Our target was GMP synthase from Bacteroidota, possibly just one domain of the protein. The site spanned helices, strands and loops, and mixed aromatic and aliphatic side chains with charged ones.

The target's sequence: MSEKKHFRVAVLDMNKGHENQGIRSISEILKEFEEVYGVELQVATFEVRLNGELPDLSFDAYISSGGPGSPFDGLGMDWEQQFFQFIDKLVTYNKNNNNKKHLFLICHSFQLACRKFEVAKVIPRYSNAFGVFPVYLSEGGKLISLFMGLENPFYALDSRDWQVIDPDANRLDELGAIILAYEKERAKVAFDRCIMAIQFSPEIVGTQFHPEADPIGLQNYFGHLETKDIIVATHSKEKYENVIDSLAKPDRILITQKTILPNFLKAALNL

The starting binder, a nanobody of 112 residues: EVQLVESGGGLVQAGGSLRLSCVASGITLSNDVNAWYRQPPGNERDWVATIYRDIAQYADSVKGRFTVSRDNAKNTLYLQMNSLEPEDTATYYCWDDKNKIWGQGTLVTVSS

This is the structural model for those sequences.
Amino acid sequence: MSEKKHFRVAVLDMNKGHENQGIRSISEILKEFEEVYGVELQVATFEVRLNGELPDLSFDAYISSGGPGSPFDGLGMDWEQQFFQFIDKLVTYNKNNNNKKHLFLICHSFQLACRKFEVAKVIPRYSNAFGVFPVYLSEGGKLISLFMGLENPFYALDSRDWQVIDPDANRLDELGAIILAYEKERAKVAFDRCIMAIQFSPEIVGTQFHPEADPIGLQNYFGHLETKDIIVATHSKEKYENVIDSLAKPDRILITQKTILPNFLKAALNL
Amino acid sequence: EVQLVESGGGLVQAGGSLRLSCVASGITLSNDVNAWYRQPPGNERDWVATIYRDIAQYADSVKGRFTVSRDNAKNTLYLQMNSLEPEDTATYYCWDDKNKIWGQGTLVTVSS
């Protein structure tokens, strides 16, 4: 009579059909989670941006991926409106039911959620950001299980032309939303600190960075000749080599990859 | 009455330039996210450019050719379009993110 617990997990794919390491990395995390917790996960993938596919509320946990392009590409389009409606339905369900449904929003999905909930401004950066960066927990971030097992700061992959800044304190308060993490504070910078994670509700959390990123996928990306040449020309060969070495260190992105999404799933599935 | 009104569209030959304007009334554009979009004939609306304060980003297809700017004193958003190509033919719309409104659009036709 000892049977594996069964759960259903929806992956919302925001990559528009483009090949990427994010979906692969999420799949590997889910497979490892099954083994560690002795559970069976039935995983379904939904092509949100490509096909307008959205899951219903029958799943136990939802993970929405990063994706290419501008966080404004979908403005006025049916797929984005349906994605926002899905989030509304999930919020309403959780208000009316004890068996909560949990959603994790990565990078592009996080920026869309910031626009939807109107908790902060989603704006362009002066320059592209990419690499492995320190992420600093807020006081609220130190109190939630999502980051349990990480140092403060911890390190994560961040790759973006856009940033989330200028939080709306009144709007955050109205929603009961909590800023969980920030980028490194920089003296003498005119802009507000970039927000790196938000809890939009107890069940809905998002990160600007890529908690799913692993060293193998990133070594392939940064090892591409054109990418290498650009970085070396812009900075130095030494900086390029330090970024590559940083990607391989277990105490950098690998510990983050082993921690954040598994902690989310553990909470979401009551394990 | 709150509205955005685009102007400056028209017919231009490939390689030419146009400057689009978007005048806001009933609202103030300053310090908010504003954007340009375009809708090619028979296609969906595509993002072109976004500005916030003095920071801008552009779609790859227009980088280096288009420049978005804003004159807060005139309450006007601009799109300077250089080196126009036939593929730039579209109705161009401005967007104000704070108030969640679109303009009516201005047609740009680039002939070969």

Every structure and binding outcome here came from computation, and none was measured. Residues are numbered sequentially along each chain, not by an antibody scheme.

At the start, the nanobody's framework residues Y37, W47 and W102, along with its V33 and W95, covered the target's S70, F72, L75 and W162. Its CDR2 lay around the target's P124, and its D32 and R53 formed salt bridges with the target's K121 and D166, respectively.

In round one, CDR2 took three replacements, T50F, D54Y and I55W, and by the model the nanobody became far less likely to bind. Its T50 had rested on the target's P124 and W162, D54 had grazed F191, and I55 had lain against P124, R125, Y126 and F191. The variant could not be placed reliably. Three aromatic side chains may have crowded this surface, though none could be blamed individually.

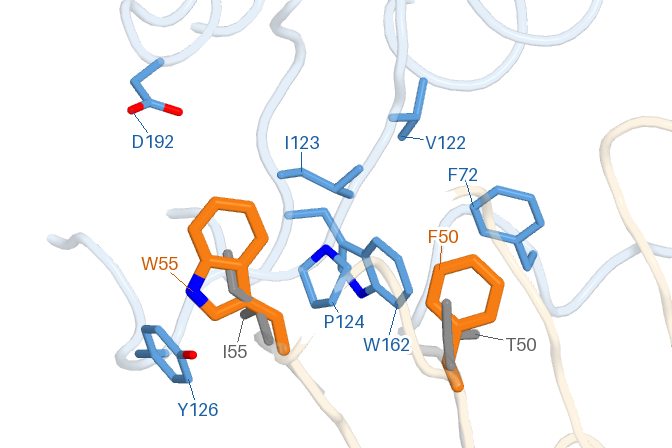
Binder replacements I55W and T50F near the target's P124, Y126 and W162, with old side chains gray, new ones orange and target residues blue. The close-ups each come from a single predicted structure, whose polar contacts are dashed; the discussion ignores those that don't recur across predictions.

Round two tried I55L alone, and the predicted likelihood of binding stayed about the same. Leucine kept the packing on the target's P124 and Y126 but lost R125 and F191, and the binder's R53 lost its salt bridge to D166. A side chain of similar size seemed tolerable, but the starting design stayed.

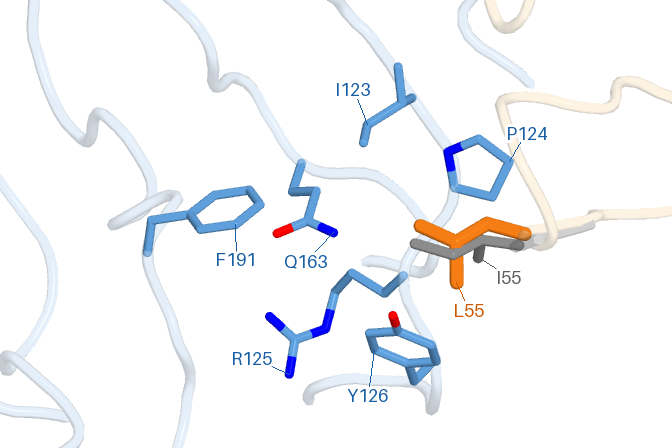
The binder's I55L beside the target's P124, R125, Y126 and F191.

Round three combined T50S, D54G and I55V, which left the design far less likely to bind, by the model. No dependable pose emerged. Shorter side chains may have weakened the packing around the target's P124, and glycine may have loosened the loop.

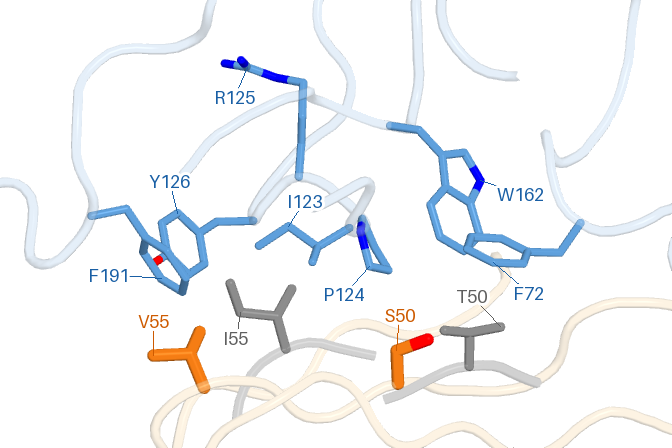
Binder replacements I55V and T50S with the target's F72, P124 and W162.

Round four brought S30I and K100R, and the model judged the result more likely to bind. The binder's position 30, in CDR1, made no lasting contact before or after. In CDR3, K100 had only brushed the target's E118, whereas arginine packed against it, formed a salt bridge with it and hydrogen-bonded to the backbone of the target's R115. Arginine's broad charged tip can serve several partners, which plausibly helped, though it was not tested alone. Elsewhere, the binder's W47 gained packing on the target's F72, while polar links to the target's K121 and D166 were lost. This became the best design so far.

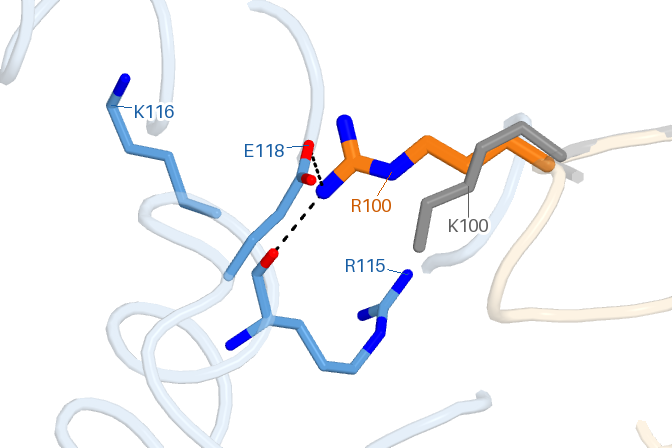
The binder's K100R near the target's R115, K116 and E118.

Round five applied I55L to that design, and binding became more likely, by the model. Leucine held the target's P124, Y126 and F191 while giving up R125. The binder's T50 gained packing on P124, and its D54 lost a hydrogen bond to Y126. These contacts did not clearly explain the gain, but the contrast with round two suggested that a replacement's value depends on the surrounding sequence. The leucine was carried forward.

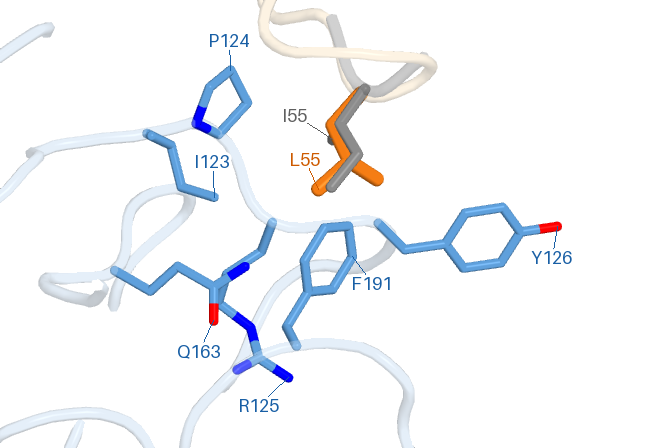
The binder's I55L among the target's I123, P124, Y126 and F191.

With N34L, R53K and L55R, round six produced a design the model found more likely to bind. The binder's position 34 had no steady contact either way, and position 53 lost a faint touch on the target's F191. Its new R55 lay along the target's P124, R125 and Y126, trading F191 for R125; arginine has a long stem that can pack as well as carry a charge. Over in CDR3, the unchanged D97 gained packing on the target's F72 and a salt bridge with R115. The credit could not be divided, and all three replacements entered the best design so far.

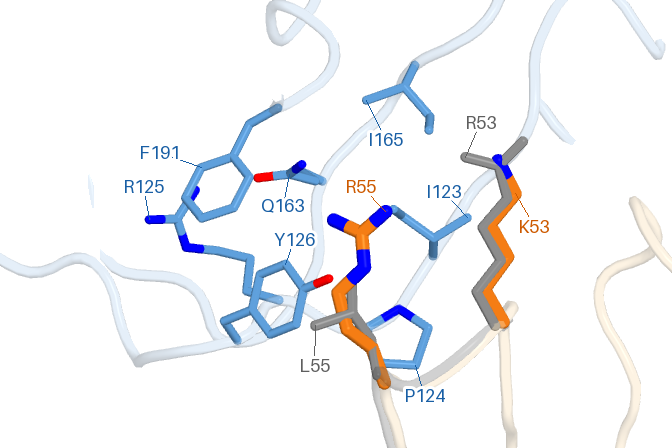
Binder replacements L55R and R53K by the target's P124, R125, Y126 and F191.

Round seven made one replacement in CDR2, Y52H, and predicted binding became far less likely. Tyrosine had spread across the target's K121, I123, P124 and I165, and the histidine variant had no trustworthy pose. A smaller, more polar ring probably covered that largely nonpolar patch poorly.

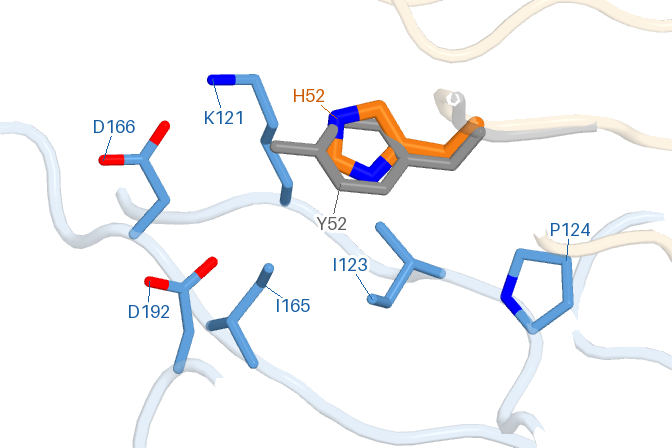
The binder's Y52H, laid onto the earlier design's pose, with the target's K121, I123, P124 and I165.

Round eight introduced N31T, D54M and Q57R, and the model rated this variant much less likely to bind. The binder's N31 had only skimmed the target's K121, but D54 had packed against and hydrogen-bonded to the target's Y126, and Q57 had rested on P124, D161 and W162. With the new pose uncertain, one possible cause was that methionine's side chain could not supply that hydrogen bond. Another was that arginine fitted badly.

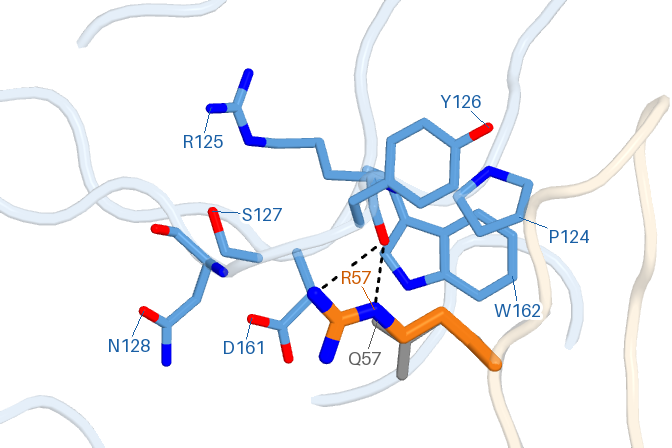
The binder's Q57R near the target's P124, D161 and W162.

In round nine, D97N in CDR3 made the nanobody far less likely to bind, by the model. Asparagine still packed on the target's F72, but the salt bridge to R115 was gone. This was an unusually clean comparison: the shape hardly changed, so the negative charge was probably what mattered.

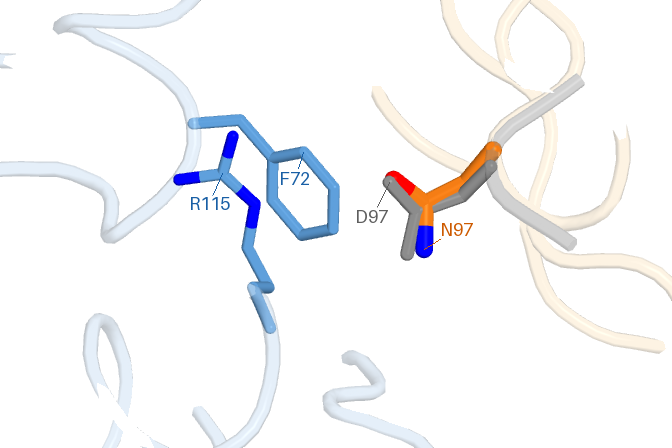
The binder's D97N beside the target's F72 and R115.

Round ten paired Y52L with Q57F, and the modelled likelihood of binding fell sharply. Both original residues had touched the target's P124, with the tyrosine also reaching I123 and the glutamine D161. The variant found no reliable placement. Losing a broad ring, or putting a nonpolar one beside an acidic residue, could each have been costly.

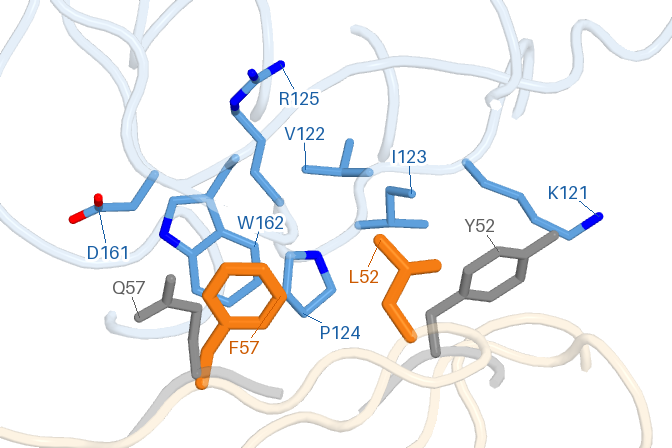
The binder's Y52L and Q57F, overlaid on the earlier design's pose, with the target's I123, P124, D161 and W162.

R55Y, in round eleven, gave a design far less likely to bind, according to the model. Arginine had followed the target's P124, R125 and Y126, whereas the tyrosine variant could not be positioned with confidence. Perhaps a rigid ring could not trace the same path.

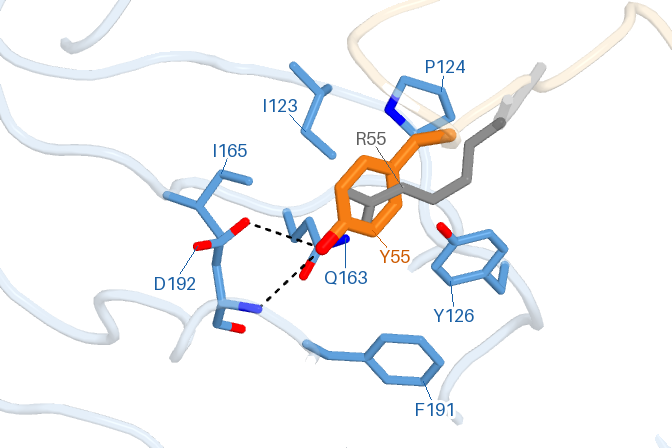
The binder's R55Y near the target's P124, Y126 and F191.

Round twelve tested D54I with D97W, and the model made binding much less likely. The two aspartates had supplied the hydrogen bond to the target's Y126 and the salt bridge to its R115. There was no convincing pose to inspect, but round nine suggested that losing the charge at the binder's position 97 could have been enough.

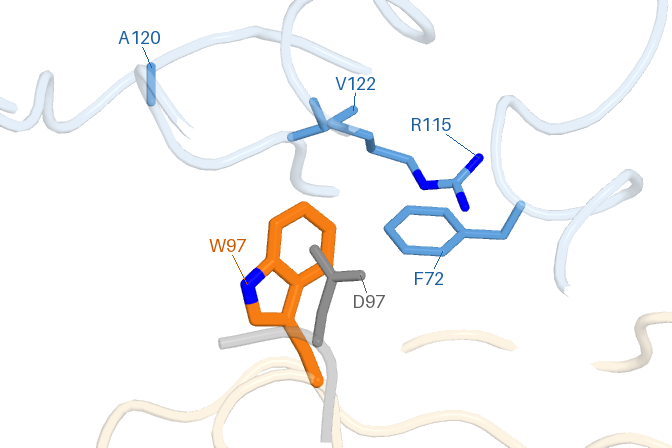
The binder's D97W with the target's F72, R115 and V122.

In round thirteen the replacement was R55Q, and the variant was far less likely to bind, by the model. Glutamine hydrogen-bonded to the backbone of the target's P124 and still touched Y126, but no longer packed on P124 or R125. A new hydrogen bond apparently did not make up for the lost packing or charge.

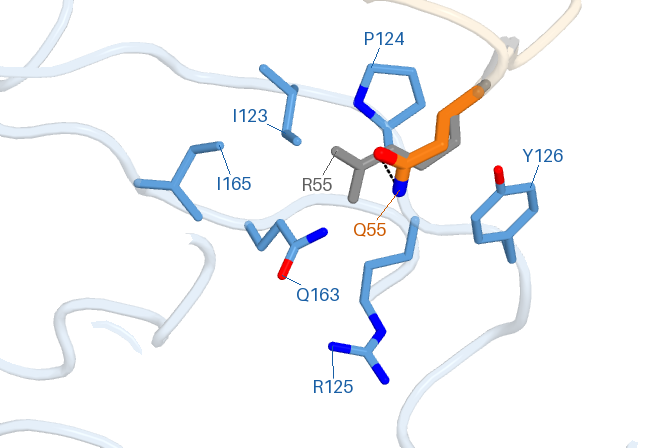
The binder's R55Q beside the target's P124, R125 and Y126.

Round fourteen joined R55I to Q57K, leaving binding far less likely in the prediction. The original pair had covered the target's P124 through Y126, plus D161 and W162, and the new pose was too uncertain to read. Isoleucine had been accommodated in the starting design, which cast some suspicion on the lysine, but the two effects could not be separated.

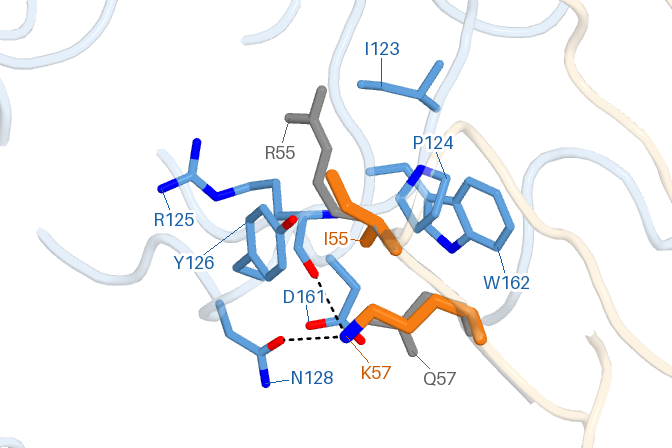
Binder replacements Q57K and R55I near the target's P124, Y126, D161 and W162.

Round fifteen made Y52P, and by the model this nanobody was much less likely to bind. It had no dependable pose. Proline removed the aromatic ring that had covered the target's K121, I123, P124 and I165, and it may also have distorted the CDR2 backbone.

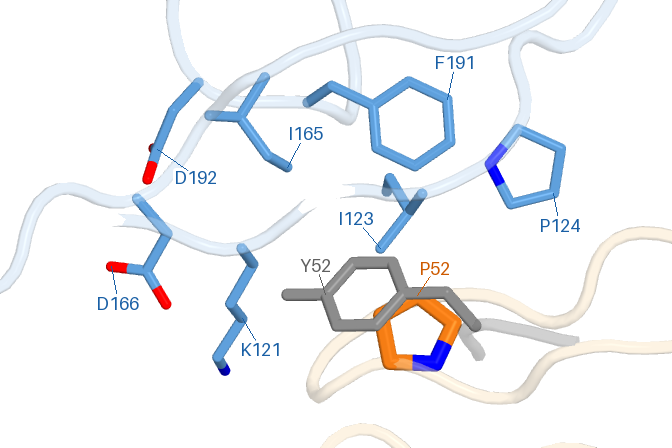
The binder's Y52P by the target's K121, I123, P124 and I165.

The best design overall was therefore the one from round six, carrying S30I, N34L, R53K, I55R and K100R. By the model it was far more likely to bind than the start, and its interface was predicted with confidence.

Its sequence: EVQLVESGGGLVQAGGSLRLSCVASGITLINDVLAWYRQPPGNERDWVATIYKDRAQYADSVKGRFTVSRDNAKNTLYLQMNSLEPEDTATYYCWDDKNRIWGQGTLVTVSS

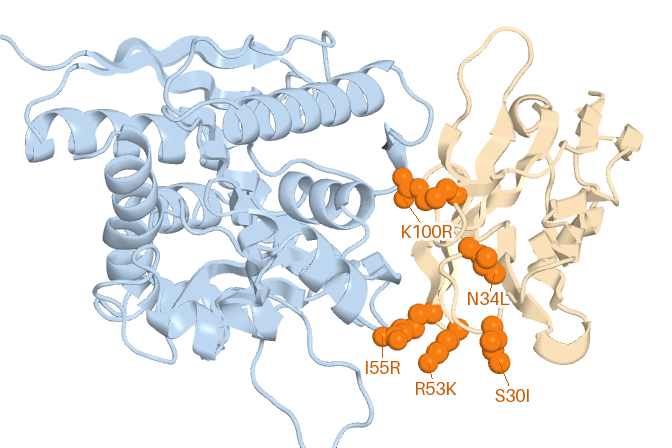
The whole final complex, with the target pale blue, the binder pale orange and side chains that differ from the start as orange spheres.

So what did this target want from a binder? The predictions favored a design in which the nanobody's V33, Y37, W47, T50, W95 and W102 covered the target's hydrophobic F72, L75 and W162, although of these only T50 was ever varied. In CDR3, they favored a negative charge at 97, facing the target's R115, and, less certainly, arginine at 100, which in the final design kept its hydrogen bond to that residue's backbone.

In CDR2, they favored a broad aromatic tyrosine at 52 and a long, flexible arginine at 55, where isoleucine and leucine had served in earlier designs. Aspartate at 54 and glutamine at 57 completed the contact, though each was only changed alongside other residues. The predictions argued against neutralizing D97, shrinking Y52, putting tyrosine or glutamine at 55, and making several CDR2 side chains larger or smaller at once.